User: The target is a bacterial thioredoxin domain-containing protein.

Target sequence: MNRPFAAVEPLRSQIDALPGPALIEFGAPWCGYCLAAQPLLEAALAAYPNLPHVKIEDGPGRRLGRSFQVKLWPTLIFIAQGQELARLVRPTTVDEIVQALRRFPGQV

Starting nanobody, numbered sequentially along the chain: QVQLVESGGALVQPGGSLRLSCAASGFTFDSGVIRWYRQAPGKEREWVAGMFILLEIISYEDSVKGRFTISRDDARNTVYLQMNSLKPEDTAVYYCNVFVERDYWGQGTQVTVSS

Modelled complex:
């Protein structure tokens, strides 16, 4: 399911305060690369139904994306306990995403 | 002045259930990252469950998944930890924490699981 990107923007410090694993996707609904990534994400995340997957709208004036130095869409941030474990920019394969997901410790 | 007050800790038998409460004043929970921690005697404090309402995130430490549930009641500005299938290993002081721009901690509530 291609859920909409949230306009709501938390502080970077609140993202860093999340205790468990999360996948944060930066992008925009009109972005062709974002649309192309959605079936890859759906396939990869099918084995991870309990992993929070949050889509954050990025663009001019969007501080959270800048705090992660997002330059291209989509950028996928794999984060746990304030630590960025991996990031992917414009992924083109399911395997790229699966390999990044395996960096999460424990059960996700 | 932000204050967090935990309640609901008790002595229960293995397999039992408890619901802990964390009442807040001085802020609303929808503005922070909510976390439950526990600390058993002689051990480091460990994370148990977390909730970030703004992004609709809920997460649990592996040993409590499927047994514990974090929830909230906005009308009472209160967060809960429902603990089911309790084990002696769950014996600890449970702390409510919220991170807004810094950490705020409650005083803790004692949970003891013993036959």
């Amino acid at each position: 399911m291609n859920r909409p990107f949230a306009a709501v923007e938390p502080l970077r410090s609140q993202i860093d305060a999340l205790p468990g694993p999360a996948l944060i996707e930066f992008g925009a609904p009109w972005c062709g690369y974002c649309l192309a990534a959605q079936p890859l994400l759906e396939a990869a995340l099918a084995a991870y139904p309990n992993l929070p997957h949050v889509k954050i709208e990025d663009g001019p004036g969007r501080r959270l994306g800048r705090s992660f130095q997002v330059k291209l869409w989509p950028t996928l941030i794999f984060i746990a306990q304030g630590q960025e474990l991996a990031r992917l920019v414009r992924p083109t394969t399911v395997d790229e995403i699966v390999q990044a997901l395996r960096r999460f410790p424990g059960q996700v | 002045q932000v204050q967090l007050v935990e309640s609901g800790g008790a002595l229960v038998q293995p397999g039992g259930s408890l619901r802990l409460s964390c009442a807040a004043s001085g802020f609303t929970f929808d503005s922070g990252v909510i976390r439950w921690y526990r600390q058993a005697p002689g051990k480091e404090r460990e994370w148990v469950a977390g909730m970030f309402i703004l992004l609709e995130i809920i997460s649990y430490e592996d040993s409590v998944k499927g047994r514990f549930t974090i929830s909230r009641d906005d009308a009472r500005n209160t967060v809960y930890l429902q603990m089911n299938s309790l084990k002696p290993e769950d014996t600890a002081v449970y702390y409510c924490n919220v991170f807004v721009e810094r950490d705020y901690w409650g005083q803790g509530t004692q949970v003891t699981v013993s036959s």

Reply: Every structure and binding change discussed here is a computational prediction, with no measurement to confirm it.

User: Do I57Y and V100L together reduce the binder's affinity for the target?

Reply: No, they are predicted to raise it, and this mutant becomes the best design so far. In CDR2, Ile57 lies against the target's Leu18, Pro52 and Val54. Tyr57 gives up Val54 but adds Pro19 and Ala22, along with hydrogen bonds to the target backbone at Gly20 and Pro21. In CDR3, Val100 only grazes the target and Leu100 makes no lasting contact, so tyrosine is the likelier contributor, though this pair cannot separate them.

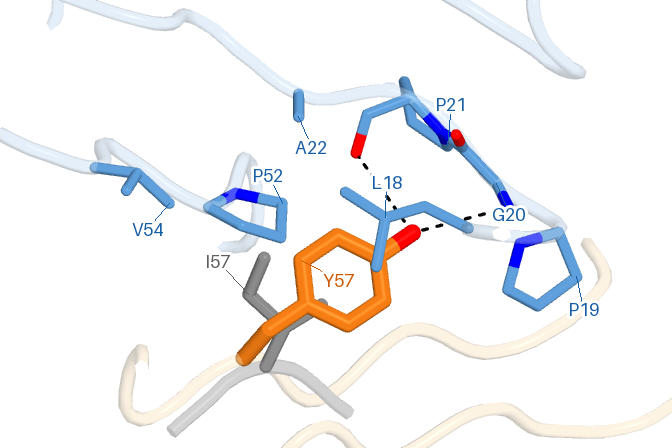
I57Y among target residues including Leu18, Gly20 and Pro52, with the old side chain gray, the new one orange and the target blue. Throughout, dashed lines are the polar contacts of just the one model drawn; a bond that most other predictions lack is treated as absent in the text.

User: Would adding L55Y be considered an affinity-maturing change?

Reply: Yes, it matures the predicted affinity and is carried forward. The binder's Leu55, in CDR2, touches the target's Pro10 and Val54. Tyr55 keeps both, extends to Ala6, Glu9 and Ile56, and hydrogen-bonds to the backbone of Val8. The larger ring probably fills this space between target loop and strand better. Elsewhere, binder Leu100 gains a backbone hydrogen bond to target Gln14, while binder Leu54 and Tyr57 let go of target Val8 and Pro21, respectively.

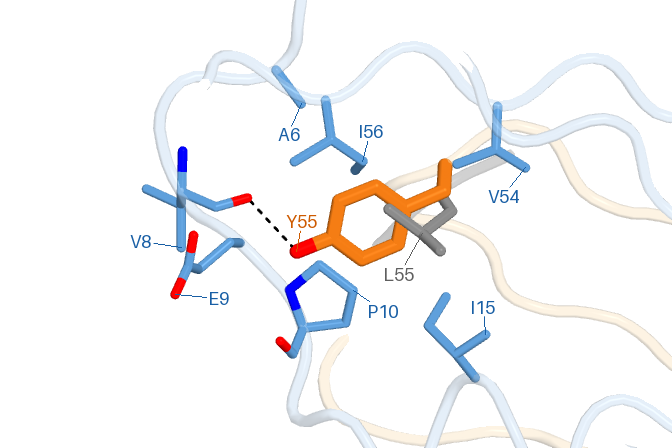
L55Y beside the target's Ala6, Val8, Glu9, Pro10, Val54 and Ile56.

User: Predict the consequence of S31D with I34V for target engagement.

Reply: Probably no change in engagement, so neither CDR1 substitution is kept. Binder residue 31 bonds to target Gln14 through its backbone, which serine and aspartate offer equally. Neither isoleucine nor valine at binder position 34 holds a contact with the target.

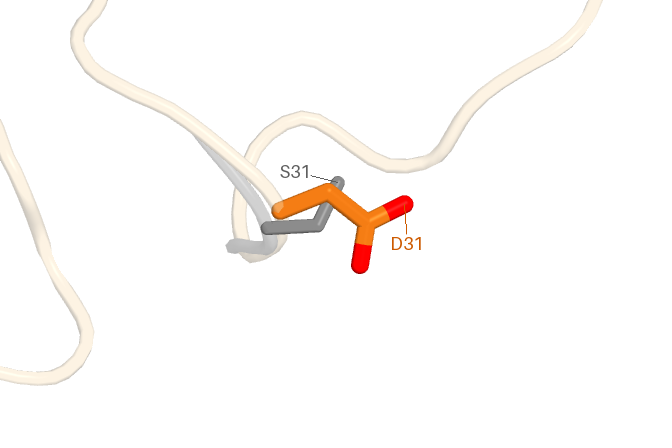
S31D, with no target residue near enough to draw.

User: Is the Y57I mutant worth pursuing for binding?

Reply: No, it is predicted to bind far worse than the best design so far. Binder Ile57 touches the target's Pro52 and Val54 but loses tyrosine's contacts with Leu18, Pro19 and Ala22 and its bond to Gly20. The salt bridge from binder Glu56 to target Arg3 also disappears. This lone reversal shows the value of Tyr57, which stays.

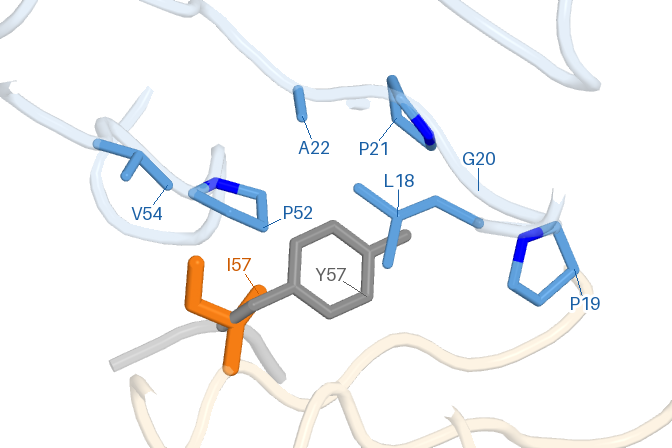
Y57I near the target's Leu18 to Ala22, Pro52 and Val54.

User: Does S31D alone reduce affinity?

Reply: No, computed affinity stays about as it is, and the binder retains Ser31. The backbone hydrogen bond to target Gln14 again survives, and the added negative charge finds no partner on the target.

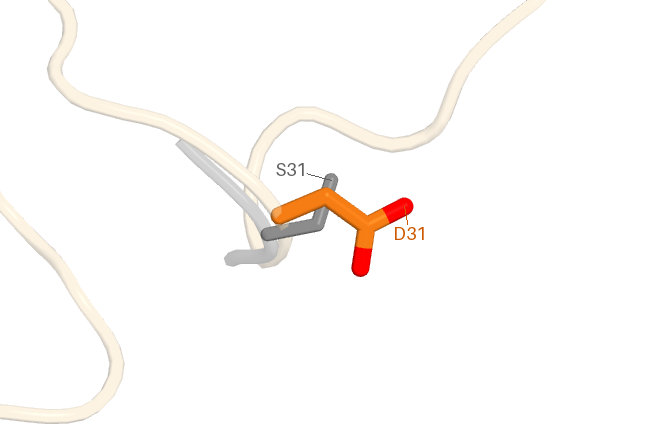
S31D, shown without target residues because none is close enough.

User: Would V33L, G50P, F52L and S59Q together mature affinity?

Reply: No, they sharply erode predicted affinity and are dropped. Binder Phe52 spans the target's Pro10, Gln14 and Leu18, whereas Leu52 reaches only Pro10. At binder position 33, leucine keeps target Leu18 but trades Gln14 for Ala17. Binder Pro50 presses on target Pro19, which glycine only skims, and binder residue 59 remains peripheral. Losing the aromatic ring is a plausible cause, but no substitution is isolated.

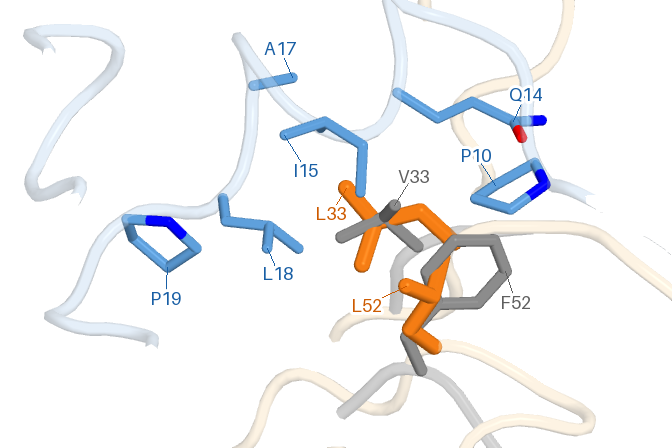
V33L and F52L with the target's Pro10, Gln14, Ala17 and Leu18.

User: What do G50D, Y55H, E56Y and F99M mean for target engagement?

Reply: Probably much weaker engagement, so the best design so far stands. No reliable bound structure emerges, leaving the new contacts unknown. The substitutions remove binder Tyr55, the charge that pairs with target Arg3, and the ring that rests on the target helix at Ser13, Gln14 and Ala17. They also put a charge near target Pro19. Any of these could contribute.

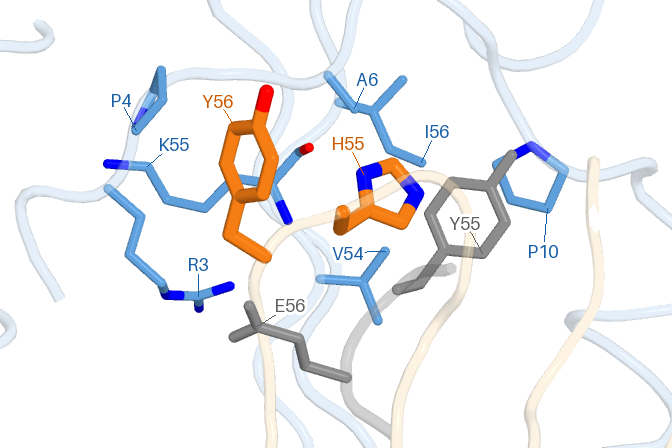
Y55H and E56Y near the target's Arg3, Ala6, Pro10, Val54 and Ile56.

User: Is the mutant with S59L and L100T worth pursuing?

Reply: No, it is expected to bind far worse and is set aside. Binder Leu59 settles against the target's Gly20, Pro21 and Pro52, which serine only brushes, and binder Thr100 keeps the backbone bond to target Gln14. Other contacts shift: binder Ser31 and Phe52 lose target Gln14, while Phe52 gains target Ile15 and Val54. The extra bulk may displace the binder, but the contacts do not clearly explain so large a drop.

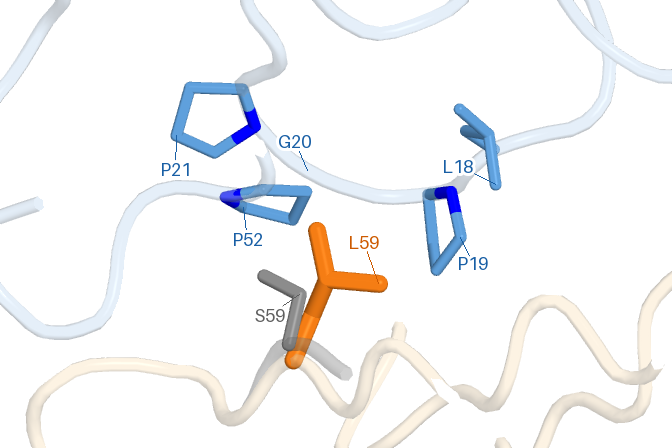
S59L beside the target's Leu18 to Pro21 and Pro52.

User: Do Y55L and Y57L reduce the binder's affinity?

Reply: Yes, they greatly reduce modelled affinity, so both tyrosines stay. Binder Leu55 retains only the target's Pro10 and Val54, and binder Leu57 only the target's Leu18 and Pro52. The hydrogen bonds to target Val8 and Gly20 vanish. Hydrophobic character alone seems a poor replacement for tyrosine's reach and hydroxyl.

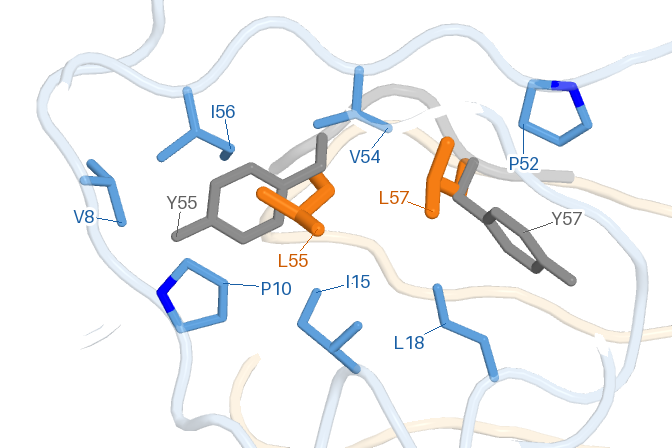
Y55L and Y57L with the target's Val8, Pro10, Leu18, Pro52 and Val54.

User: Would G50P, E56P, I58K and F99I count as affinity-maturing?

Reply: No, predicted affinity falls steeply, and none is kept. The binder cannot be placed with confidence, so only the old contacts offer clues. Its Glu56 pairs with target Arg3, its Phe99 covers the target helix, and its Gly50 and Ile58 make only glancing contact. Prolines restrict the backbone and could distort CDR2, though the other substitutions may matter too.

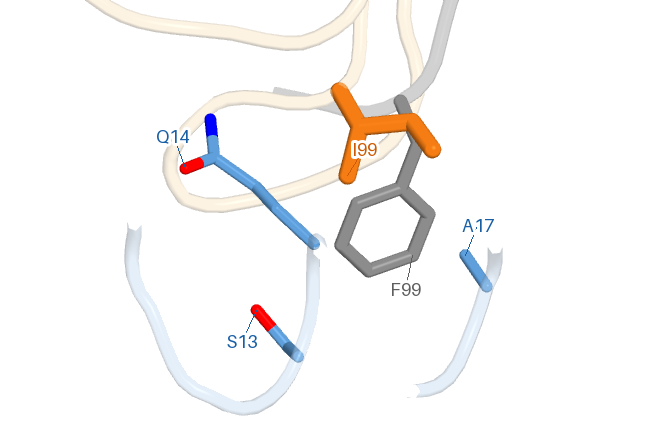
F99I beside the target's Ser13, Gln14 and Ala17.

User: Predict the consequence of F29L, S31D, I53A and E56Q for engagement.

Reply: Probably stronger engagement, and this mutant becomes the best design so far. Binder Gln56 replaces glutamate's salt bridge to target Arg3 with a hydrogen bond and packing, so a negative charge appears unnecessary there. Binder Asp31 keeps the backbone bond to target Gln14 and is about neutral when introduced alone. Binder residues 29 and 53 make no persistent target contact before or after, though they might influence loop shape. The gain belongs to the set as a whole.

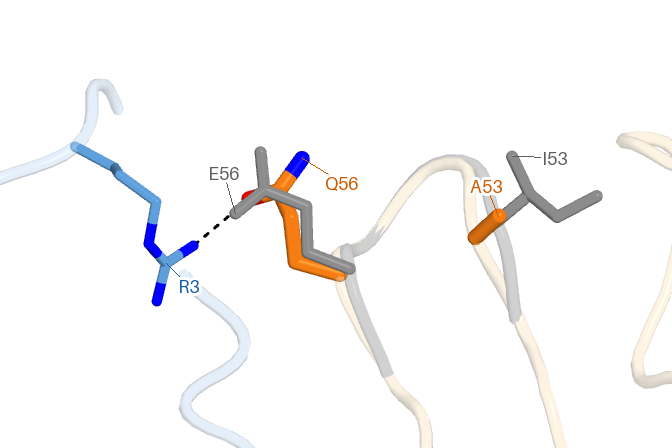
E56Q and I53A with the target's Arg3.

User: Is a mutant adding D31Q, R35L, S59G and F99P worth pursuing?

Reply: No, it is predicted to bind far worse and is discarded. There is no dependable model of its complex. Binder Arg35 normally hydrogen-bonds to the backbone of target Ala17 and leans on Pro19, and a leucine side chain cannot make that bond. Proline also removes the binder's Phe99 ring and may bend CDR3. These look costlier than the changes at positions 31 and 59, but that is an inference.

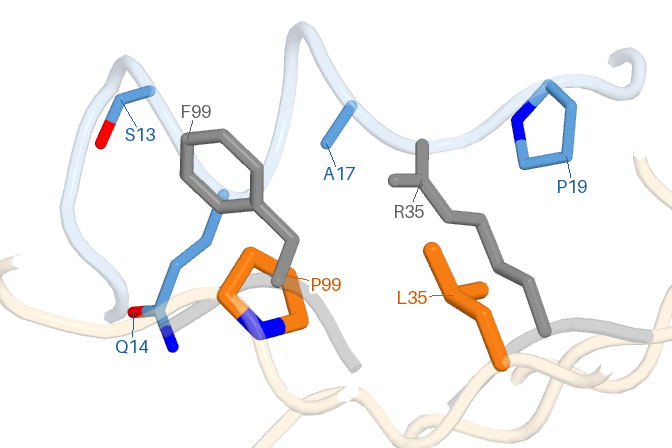
F99P and R35L near the target's Ser13, Gln14, Ala17 and Pro19.

User: Does Y57I reduce affinity in this newer background?

Reply: Yes, computed affinity again drops sharply, so Tyr57 remains. Binder Ile57 holds the target's Leu18, Pro52 and Val54 but misses Pro19, Ala22 and the Gly20 hydrogen bond. Binder Gln56 and Leu100 also lose their hydrogen bonds, suggesting that the tyrosine helps seat the wider interface.

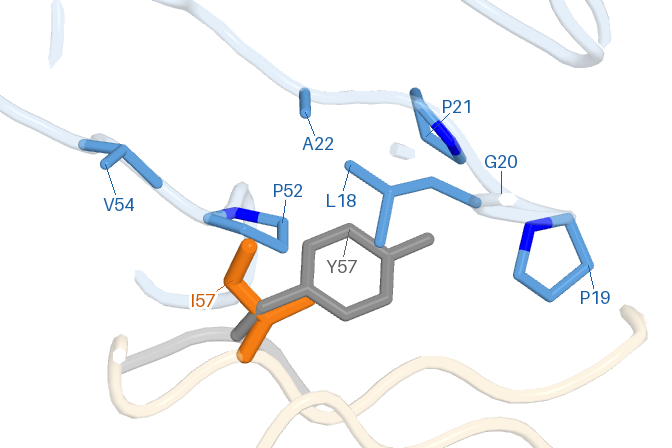
Y57I alongside the target's Leu18 to Ala22, Pro52 and Val54.

User: Would L100M be an affinity-maturing change?

Reply: No, predicted affinity stays about flat, and Leu100 is retained. Binder Met100 only skirts the target's Leu11, Ser13 and Gln14, without leucine's backbone bond to Gln14. That bond apparently contributes little by itself.

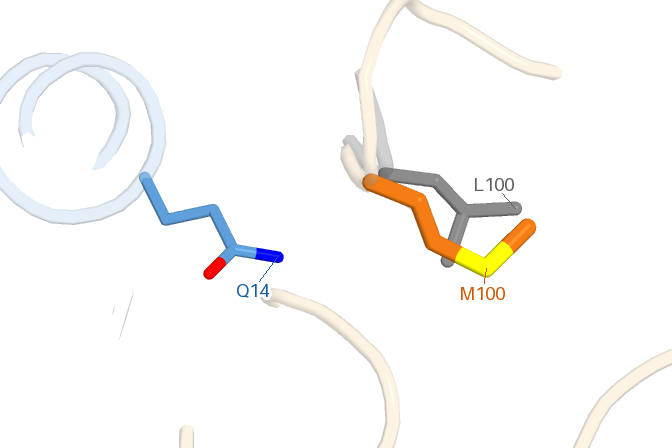
L100M next to the target's Gln14.

User: What is the likely effect of F99Q on engagement?

Reply: Probably weaker engagement, so Phe99 stays. This binder ring lies across the target helix at Ser13, Gln14 and Ala17, while glutamine reaches only Ala17. The backbone bond from binder Leu100 to target Gln14 goes too. A flexible polar side chain seems to cover the helix less well than a broad, flat ring.

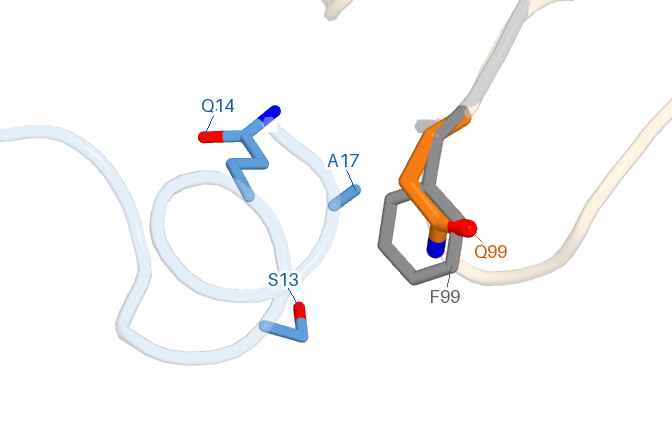
F99Q with the target's Ser13, Gln14 and Ala17.

User: Is the Y57R mutant worth pursuing for binding?

Reply: No, its predicted binding is far worse, and it is not kept. No trustworthy placement shows what arginine would touch. Binder Tyr57 occupies a largely nonpolar patch formed by the target's Leu18, Pro19, Ala22, Pro52 and Val54. Arginine has length and hydrogen-bond donors, but burying its charge there is probably costly.

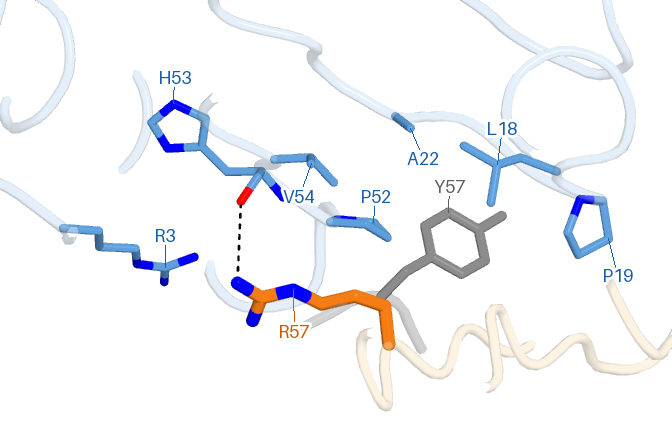
Y57R among target residues including Arg3, Leu18, Ala22, Pro52 and Val54.

User: Does G50R reduce the binder's affinity?

Reply: Yes, a large reduction is predicted, with no convincing bound arrangement, so Gly50 stays. This binder glycine sits just within reach of target Pro19, where a long side chain probably has no room. The mutants carrying proline or aspartate here fit that reading, although they contain other substitutions.

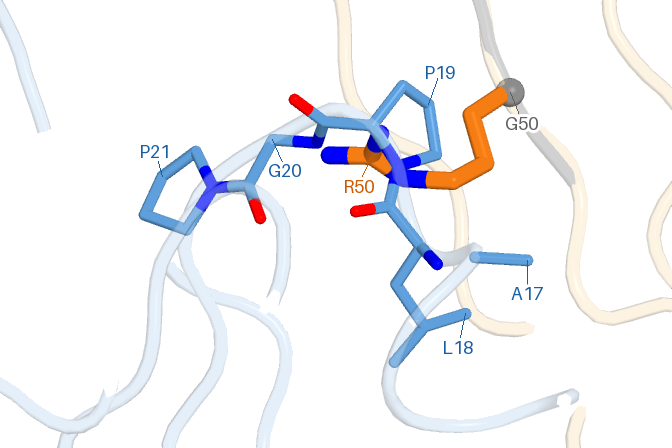
G50R laid onto the earlier design's pose, beside the target's Ala17 to Pro21.

User: Would G32N, Y55F, Q56D and Y57V mature affinity?

Reply: No, they severely erode modelled affinity, and none is adopted. Binder Val57 keeps only target Pro52 from tyrosine's broad patch. Binder Phe55, lacking the hydroxyl, loses the bond to target Val8 and the packing on Ala6 and Val8. Binder Asp56 forms a salt bridge with target Arg3, and binder residue 32 still hardly meets target Gln14. The missing tyrosines are the likeliest cause, though their shares cannot be separated.

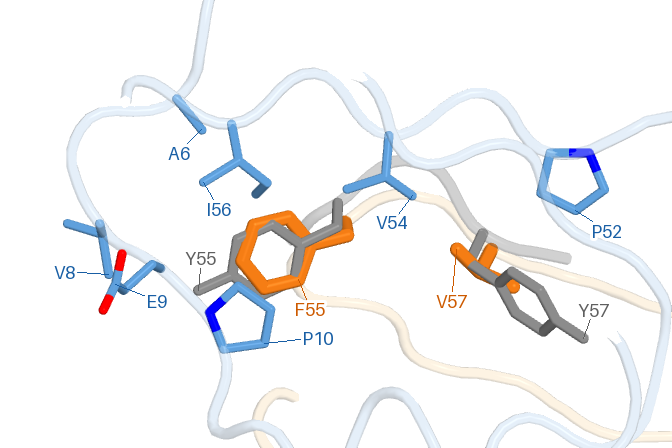
Y55F and Y57V near the target's Ala6, Val8, Pro10, Pro52 and Val54.

User: Predict the consequence of R35Y for target engagement.

Reply: Probably much weaker engagement, so Arg35 is kept. The modelled complex is too uncertain to assign new contacts. Binder Arg35 rests on target Pro19 and bonds to the backbone of Ala17, at the end of a helix. Exposed carbonyls at such a site suit a positive hydrogen-bond donor, a role that a rigid, neutral ring probably cannot fill.

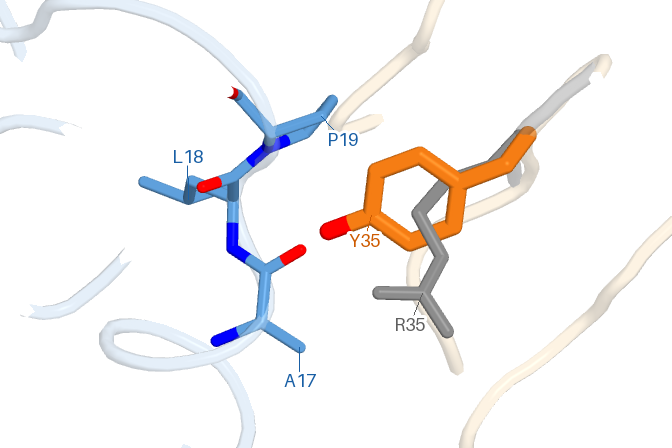
R35Y laid onto the earlier design's pose, beside the target's Ala17, Leu18 and Pro19.

User: Which design is best overall?

Reply: It is the one carrying F29L, S31D, I53A, L55Y, E56Q, I57Y and V100L. It is predicted to bind far better than the starting nanobody, with a confidently modelled interface.

Final sequence: QVQLVESGGALVQPGGSLRLSCAASGFTLDDGVIRWYRQAPGKEREWVAGMFALYQYISYEDSVKGRFTISRDDARNTVYLQMNSLKPEDTAVYYCNVFLERDYWGQGTQVTVSS

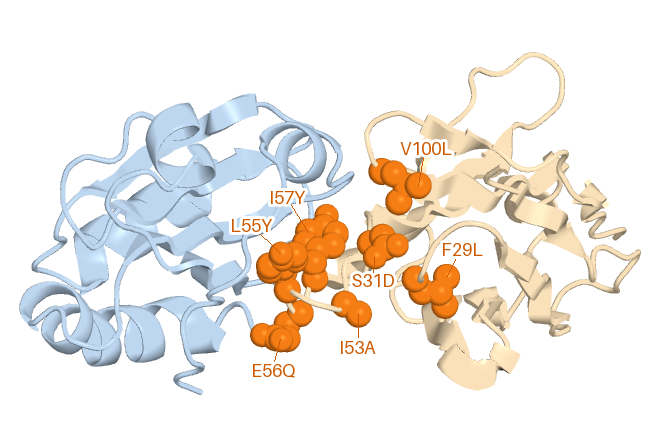
The whole final complex, with the target pale blue, the binder pale orange and side chains that differ from the start as orange spheres.

User: What does this target want from a binder?

Reply: The predictions favor tyrosines at binder positions 55 and 57, each combining broad packing with a hydrogen bond to a target loop backbone, at Val8 and Gly20 respectively. Along the target helix, they favor a binder with an aromatic Phe99 and with Arg35 reaching the backbone of target Ala17. Binder position 50 does best as glycine, and a neutral Gln56 serves opposite target Arg3.

The binder's Val33 and Phe52 cover target Gln14 and Leu18, though neither is changed alone. Its framework adds Trp47 against target Pro19 and Gly20, and Asp62 and Lys65 at target Gln107, all untested by substitution. Binder position 31 accepts serine or aspartate, and position 100 leucine or methionine.

The predictions argue against giving the binder aliphatic side chains at 55 or 57, arginine at 57, bulk at 50, tyrosine at 35 or glutamine at 99. Mutants with new prolines in the binding loops also fare poorly, always alongside other substitutions. Above all, the predictions favor rings that cover the target's nonpolar patches while a polar tip meets the neighboring backbone.